# Substitutions in a nanobody against CinA

The target is competence/damage-inducible protein CinA from *Chitinivibrio alkaliphilus*, or possibly one domain of it.

Target sequence: MHEDRDRLIAVCDCHGESIGVAESCTGGLLGELLTEKAGASAWFRGGVIAYDNDVKEQLLSVPSHILARHGAVSRETAMFMASGVQRLLSVRCSMAVSGVAGPGGAVAGKPVGTVCIAAATMNQIVSRSYYFYGNRRRVRLCAAREAFRLLLFLLPSPR

Starting nanobody (VHH): QVQLVESGGGLVQAGGSLRLSCAASGFTFRNFYVAWYRQAPGKEREWVAAIIPFGGEIKYADSVKGRFTISRDNAKNTVYLQMNSLKPEDTAVYYCYVLGIGSYWGQGTQVTVSA

Predicted complex (target, then binder):
Amino acid sequence: MHEDRDRLIAVCDCHGESIGVAESCTGGLLGELLTEKAGASAWFRGGVIAYDNDVKEQLLSVPSHILARHGAVSRETAMFMASGVQRLLSVRCSMAVSGVAGPGGAVAGKPVGTVCIAAATMNQIVSRSYYFYGNRRRVRLCAAREAFRLLLFLLPSPR
Amino acid sequence: QVQLVESGGGLVQAGGSLRLSCAASGFTFRNFYVAWYRQAPGKEREWVAAIIPFGGEIKYADSVKGRFTISRDNAKNTVYLQMNSLKPEDTAVYYCYVLGIGSYWGQGTQVTVSA
């Protein structure tokens, strides 16, 4: 966890990147982890806790047909959330997390532990679907780690 | 500057085929969510097909499954919609769409399917 976060921070410092986050099931955990060390204002602009679908639509411009067709927990919704927070906060990079942390909230085809994560840069956007074992806290922590790893995948190494 | 240019629309008889193209400049299709939408007169714009970046998974609206094929040519930075077994209800303006930092739309190309 902290290694992936600290590596992401180092890349942002090295390359002048800015980060915004869009969080559903993580409920603010990405923001907490990214601001845990002093100096975050140099690269972290903020985020949106888009827990309700209306917030995804109104603040992050996730289209209603995307939510209706693919659900709130989908790679498509995560990508629209990531793009939405990039535009809203004028950041170069973003991460978005939407999932079922449990113990309830499963829907057909998306059991507890299902999490979709997107990461975006100026040049590309990607998303993946993950399944995490464990309780609500474990799922949220794993989602945060994989969000950091996914964005790191898109960025050049620090040098 | 991002630009999307559609082509390949036209008039075709029911049962026929058309291939739509969307050429892009100012970005690379491979790196983004890319979709085709359509809008029939008096109706809302409707999602038709999409390519998910990373892994390239393709999804279709139920109304076009088995008849339409979305594809991407990375060397030409172009997205296609192959439309087979066309029906009069497929008549619409077809739009290329990209999700980048916000939404980007082409100007549209008219497809008209006569009975």
């Amino acid at each position: 966890m902290h290694e992936d976060r600290d590596r992401l921070i180092a890349v942002c410092d090295c390359h002048g990147e800015s980060i915004g986050v869009a969080e559903s099931c993580t409920g603010g955990l990405l923001g907490e982890l990214l601001t845990e060390k002093a100096g975050a204002s140099a690269w972290f602009r903020g985020g949106v806790i888009a827990y309700d679908n209306d917030v995804k639509e109104q603040l992050l411009s996730v289209p209603s047909h995307i939510l209706a067709r693919h659900g709130a927990v989908s790679r498509e919704t995560a990508m629209f959330m990531a793009s939405g927070v990039q535009r809203l906060l004028s950041v170069r990079c973003s991460m978005a997390v939407s999932g079922v942390a449990g113990p309830g909230g499963a829907v057909a085809g998306k059991p507890v532990g299902t999490v979709c994560i997107a990461a975006a840069t100026m040049n590309q956007i990607v998303s993946r679907s993950y399944y995490f074992y464990g309780n609500r806290r474990r799922v949220r922590l794993c989602a945060a780690r994989e969000a950091f790893r996914l964005l790191l995948f898109l960025l050049p190494s620090p040098r | 500057q991002v630009q999307l240019v559609e082509s390949g629309g036209g008039l075709v008889q029911a049962g026929g085929s058309l291939r739509l193209s969307c050429a892009a400049s100012g970005f690379t299709f491979r790196n983004f969510y890319v979709a085709w939408y359509r809008q029939a007169p008096g109706k809302e714009r409707e999602w038709v097909a999409a390519i998910i970046p990373f892994g390239g998974e393709i999804k279709y609206a139920d109304s076009v499954k088995g008849r339409f094929t979305i594809s991407r040519d990375n060397a030409k930075n172009t997205v296609y919609l192959q439309m087979n077994s066309l029906k009069p209800e497929d008549t619409a303006v077809y739009y290329c769409y990209v999700l980048g930092i916000g939404s980007y739309w082409g100007q549209g190309t008219q497809v008209t399917v006569s009975a």

Numbering runs sequentially along each chain, without an antibody scheme. The target's site combines a helical surface, including Arg75, Glu76, Met79, Phe80, Ser83 and Arg87, with a stretch of strand and loop around Ile125.

All structures and outcomes here are computed predictions, and no binding has been measured. Each variant alters the reference, the best binder so far, which is initially the starting nanobody.

## Variant 1: Y33L

Problem: Binder Tyr33 in CDR1 packs against target Met79 and Phe80. What happens with leucine in its place?

Solution: The variant ranks far worse, with no reliable placement on the target. Leucine is hydrophobic but shorter and branched, which suggests that this patch needs the reach and flat face of a ring.

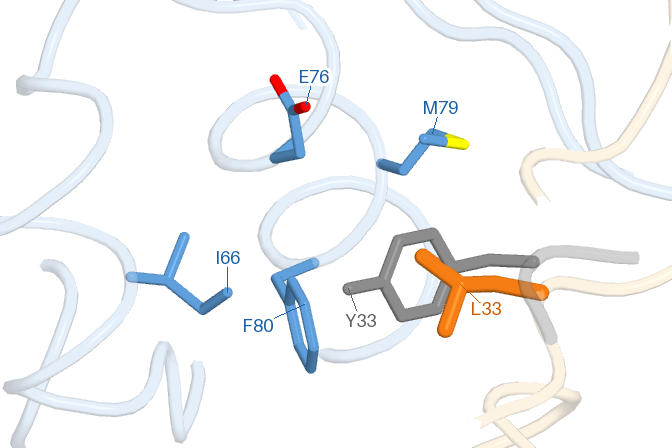
Y33L is shown with the old side chain in gray, the new one in orange, and target Ile66, Glu76, Met79 and Phe80 in blue. Here and below, any dashes link polar atoms that lie close in one sampled model; the text follows the consensus of the predictions, so the two can differ.

## Variant 2: G100S

Problem: Binder Gly100 in CDR3 makes a backbone hydrogen bond to target Ser83. How does serine compare?

Solution: The ranking is about the same, so the reference stays. Ser100 keeps the bond, probably because a small side chain leaves the backbone undisturbed.

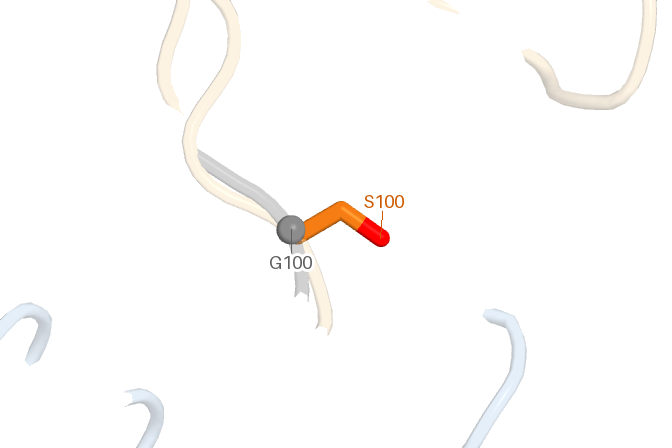
G100S is shown with no target residue near enough to draw.

## Variant 3: Y33T and P53L

Problem: Binder Tyr33 touches target Met79 and Phe80, while Pro53 in CDR2 touches target Met79 and Ile125. What follows when they become threonine and leucine?

Solution: By the score, the pair is far inferior, and its contacts cannot be assigned with confidence. Losing the aromatic ring is a plausible cause, given Y33L, but neither substitution is tested alone.

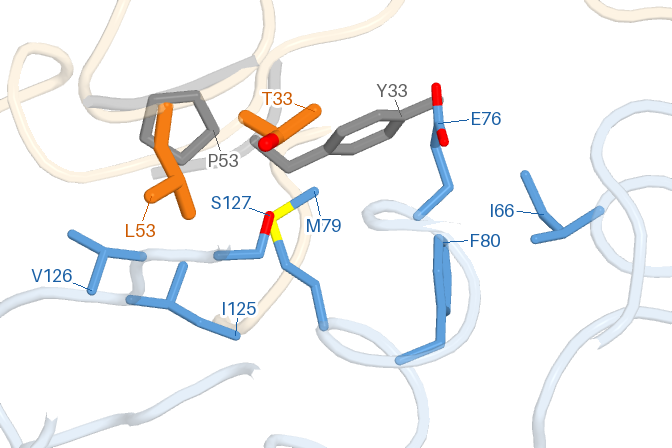
Y33T and P53L are overlaid on the reference pose, near target Met79, Phe80 and Ile125.

## Variant 4: L99Y

Problem: Binder Leu99 in CDR3 rests against target Met79, Phe80 and Ser83. What does tyrosine do here?

Solution: It ranks far worse and yields no trustworthy model of the complex. The longer, rigid side chain may not fit a space that accommodates leucine.

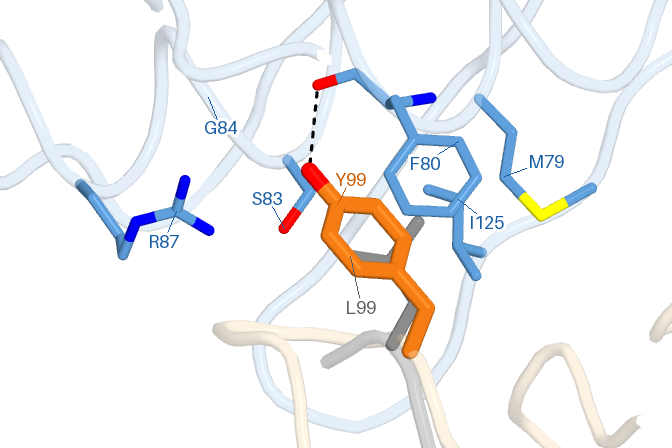
L99Y is shown with target Met79, Phe80, Ser83, Gly84, Arg87 and Ile125.

## Variant 5: F32V and G102A

Problem: Binder Phe32 in CDR1 lies along target Asn123, Gln124 and Ile125, and Gly102 in CDR3 makes a backbone hydrogen bond to target Ser83. How do valine and alanine, respectively, fare?

Solution: Together they are far inferior by the score, and the binder's position becomes uncertain. Valine may cover too little of the target strand, or alanine may restrict the CDR3 backbone; the effects cannot be separated.

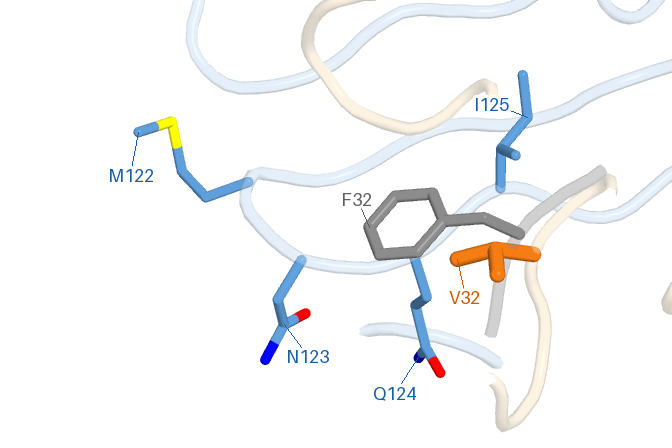
F32V appears beside target Met122, Asn123, Gln124 and Ile125.

## Variant 6: I52L and G100D

Problem: Binder Ile52 in CDR2 contacts target Glu76 and Met79, while binder Gly100 bonds through its backbone to target Ser83. What comes of leucine at the first position and aspartate at the second?

Solution: This variant ranks far worse, without a dependable pose. Shifting the branch point at position 52 could spoil packing, or aspartate could put a charge where water has little access. Either or both may be responsible.

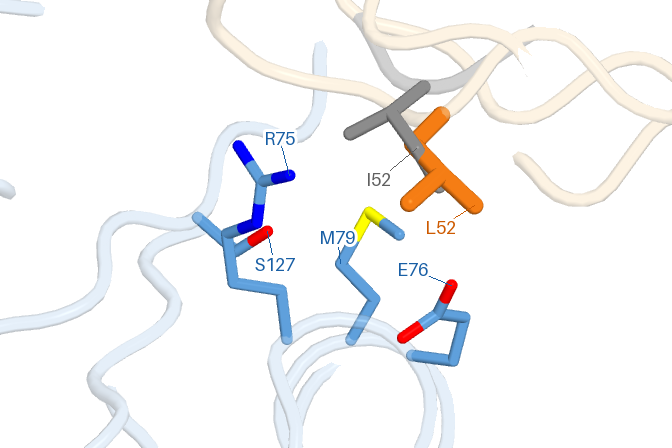
I52L is overlaid on the reference pose with target Arg75, Glu76, Met79 and Ser127.

## Variant 7: I101V and G102N

Problem: In the binder's CDR3, Ile101 packs against target Gln86, Arg87 and Met122, and the Gly102 backbone bonds to target Ser83. What is the effect of valine and asparagine?

Solution: The pair ranks better and becomes the reference. Val101 still touches target Gln86 and Met122 and makes backbone hydrogen bonds to Ser83 and Arg87. Binder Asn102 loses the bond that glycine made and lies against target Arg87. The loop may sit more snugly on the helix, though neither substitution can take sole credit.

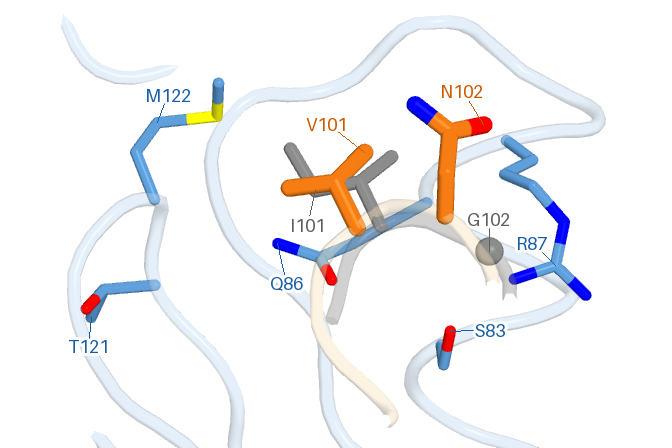
I101V and G102N are shown with target Ser83, Gln86, Arg87, Thr121 and Met122.

## Variant 8: Y33W

Problem: The ring of binder Tyr33 meets target Met79 and Phe80. How does the larger ring system of tryptophan compare?

Solution: Tryptophan is inferior by the score. It keeps both contacts and reaches target Ile66, but binder Val101 loses its bond to target Ser83. Binder Phe54 trades target Phe153 for Gln124, and binder Lys65 approaches the similarly charged target Arg69. The extra bulk appears to shift the wider interface.

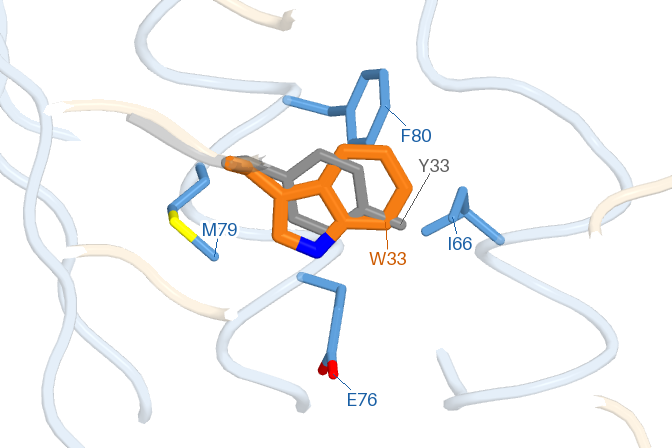
Y33W appears with target Ile66, Glu76, Met79 and Phe80.

## Variant 9: T28L and P53G

Problem: Binder Thr28 in CDR1 has no consistent target contact, whereas binder Pro53 touches target Met79 and Ile125. What happens with leucine and glycine, respectively?

Solution: The variant is roughly level with the reference and is not kept. Neither new residue holds a target contact, and binder Phe54 loses target Phe153. The contacts do not explain why these losses cost so little, but the proline seems dispensable in this pairing.

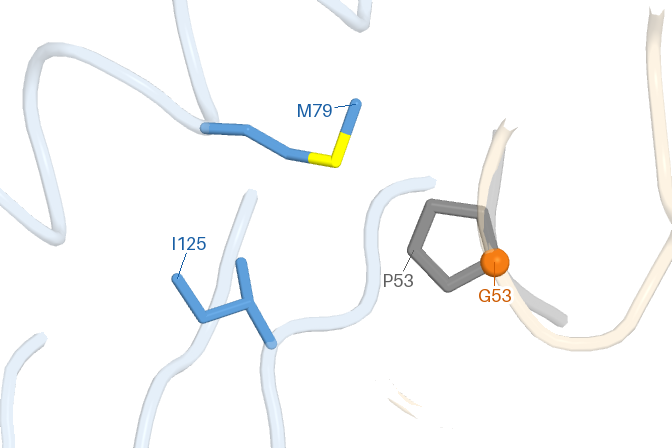
P53G is shown beside target Met79 and Ile125.

## Variant 10: Y97H

Problem: Binder Tyr97 in CDR3 leans on target Phe80. What does histidine change?

Solution: The design ranks worse. His97 still meets target Phe80, while binder Phe54 loses target Phe153. That loss also occurs in variant 9 without evident cost, so a likelier cause is that the smaller, more polar ring suits Phe80 less well.

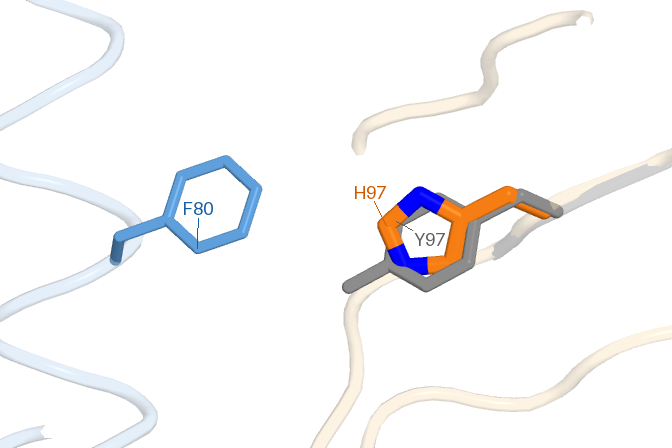
Y97H is shown with target Phe80.

## Variant 11: G55D

Problem: Binder Gly55 in CDR2 makes no lasting contact with the target. How does aspartate fare there?

Solution: By the score it is superior, and G55D joins I101V and G102N in the reference. Asp55 forms a salt bridge with target Arg75, which already pairs with binder Glu57. The added negative charge probably complements this arginine without disturbing the packing nearby.

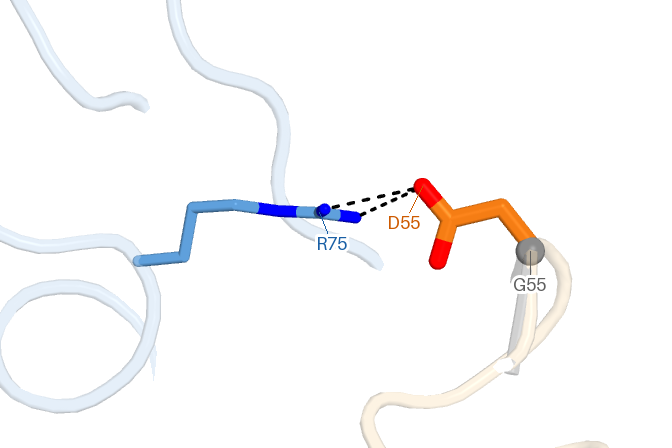
G55D is shown with target Arg75.

## Variant 12: R30S and S103Q

Problem: Neither binder Arg30 in CDR1 nor Ser103 in CDR3 consistently touches the target. What results from serine and glutamine, respectively?

Solution: The ranking hardly moves, and the reference stands. Ser30 has no regular partner, and Gln103 only grazes target Arg87, suggesting that both lie outside the main interface.

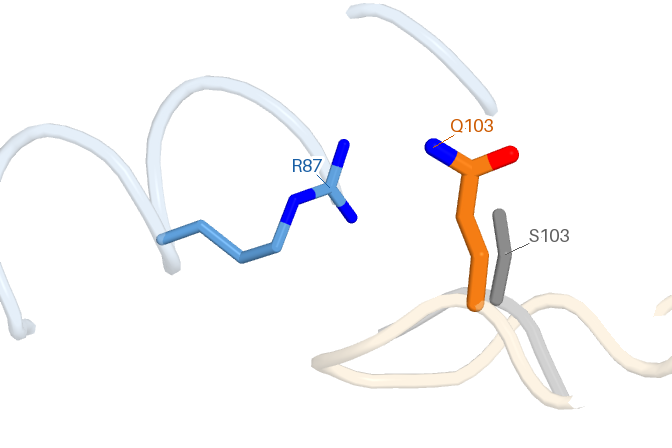
S103Q appears beside target Arg87.

## Variant 13: T28L and S103Q

Problem: Binder Thr28 and Ser103 both lack persistent target contacts. What do the longer leucine and glutamine do?

Solution: They rank about even with the reference and are not carried forward. Leu28 apparently finds no hydrophobic surface to cover, while Gln103 just brushes target Arg87.

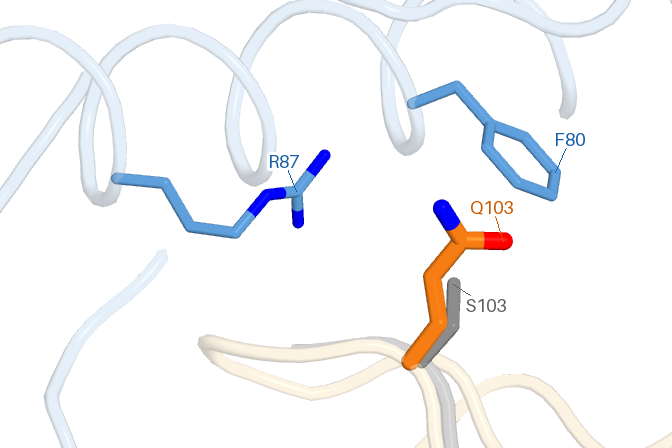
S103Q is shown with target Phe80 and Arg87.

## Variant 14: G100A

Problem: Binder Gly100 still has its backbone bond to target Ser83. What does adding the methyl group of alanine do?

Solution: By the score the two are comparable, so glycine stays. Ala100 preserves the bond, as serine does, which suggests room for a small, uncharged side chain but no benefit from it.

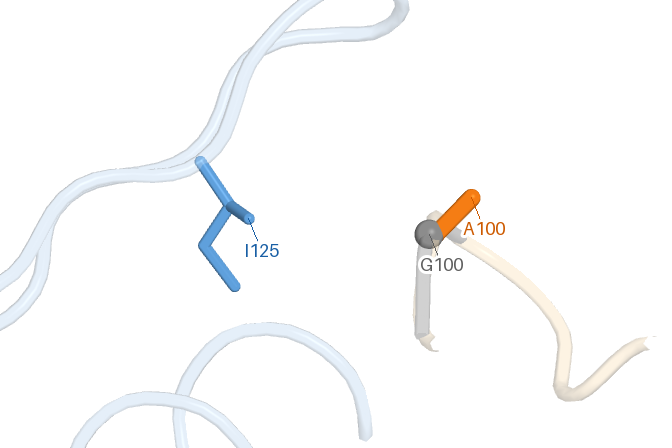
G100A is shown near target Ile125.

## Variant 15: S103Q

Problem: Binder Ser103 has no regular partner on the target. How does glutamine fare on its own?

Solution: It essentially ties with the reference and is not adopted. Its glancing contact with target Arg87 is presumably too slight to matter.

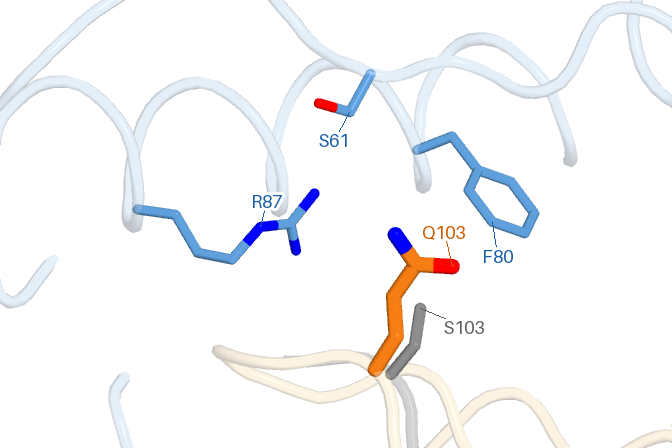
S103Q appears with target Ser61, Phe80 and Arg87.

## Variant 16: R30S

Problem: Binder Arg30 carries a positive charge but holds no target contact. What happens when serine replaces it as the only substitution?

Solution: The rank is much the same, leaving the reference in place. Ser30 does not engage the target either, so neither length nor charge seems important here.

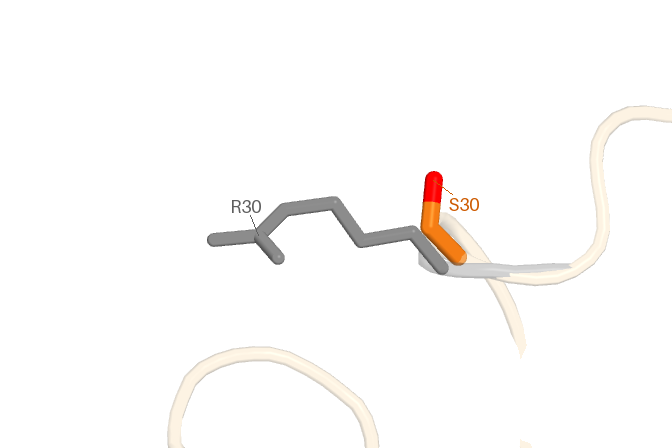
R30S is shown with no target residue within drawing range.

## Variant 17: G100A and S103Q

Problem: Binder Gly100 bonds to target Ser83, while binder Ser103 has no stable contact. How do alanine and glutamine behave in combination?

Solution: The pair is neither clearly superior nor inferior by the score and is not kept. Ala100 retains the backbone bond and Gln103 skims target Arg87, much as each does alone, with no sign that they cooperate.

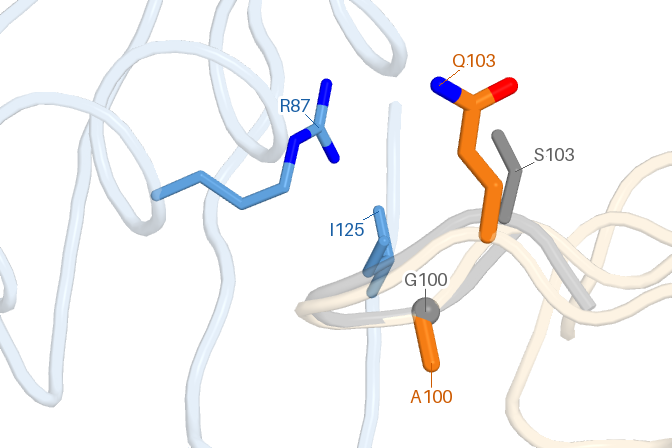
G100A and S103Q are shown with target Arg87 and Ile125.

## The resulting design

The best design overall is variant 11, carrying G55D, I101V and G102N. It ranks far better than the starting nanobody, and its interface is predicted with confidence.

Final sequence: QVQLVESGGGLVQAGGSLRLSCAASGFTFRNFYVAWYRQAPGKEREWVAAIIPFDGEIKYADSVKGRFTISRDNAKNTVYLQMNSLKPEDTAVYYCYVLGVNSYWGQGTQVTVSA

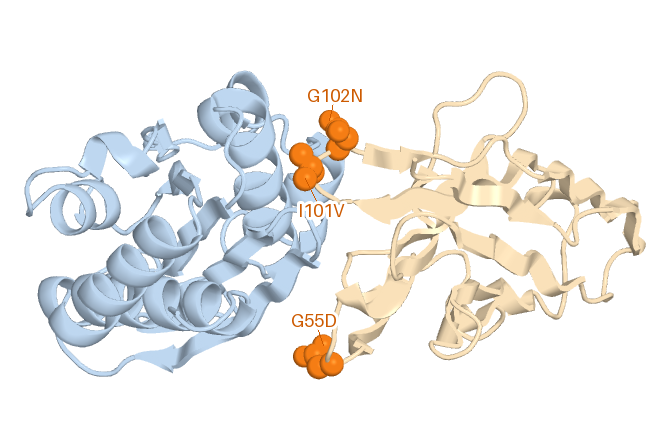
The whole final complex shows the target in pale blue and the binder in pale orange, with the G55D, I101V and G102N side chains as orange spheres.

## What this target wants from a binder

The predictions favor closely fitted hydrophobic side chains around target Met79 and Phe80, supplied by binder Tyr33, Ile52, Tyr97 and Leu99. Beside them, binder Phe32 covers the target strand and binder Asn31 hydrogen-bonds to the backbone of target Asn123 and Ile125. Framework Tyr37 and Trp47 meet the target helix around His65. The roles of binder Asn31, Tyr37 and Trp47 rest on modelled contacts alone, and Phe32 and Ile52 are changed only in pairs.

Around this core, the predictions favor acidic CDR2 residues, Asp55 alongside Glu57, facing target Arg75, while binder Lys59 pairs with target Glu76. In CDR3 they favor a small, uncharged residue at position 100, followed by Val101 and Asn102 together, with backbone bonds to target Ser83 and Arg87. The substitutions tried at binder positions 28, 30 and 103 make little difference.

The changes to avoid, on these predictions, alter the size or character of the binder's core: leucine or tryptophan at 33, histidine at 97 and tyrosine at 99. The pairs Y33T with P53L, F32V with G102A, and I52L with G100D are also strongly disfavored. The favored design keeps its hydrophobic core and refines the charge pairing and loop contacts around it.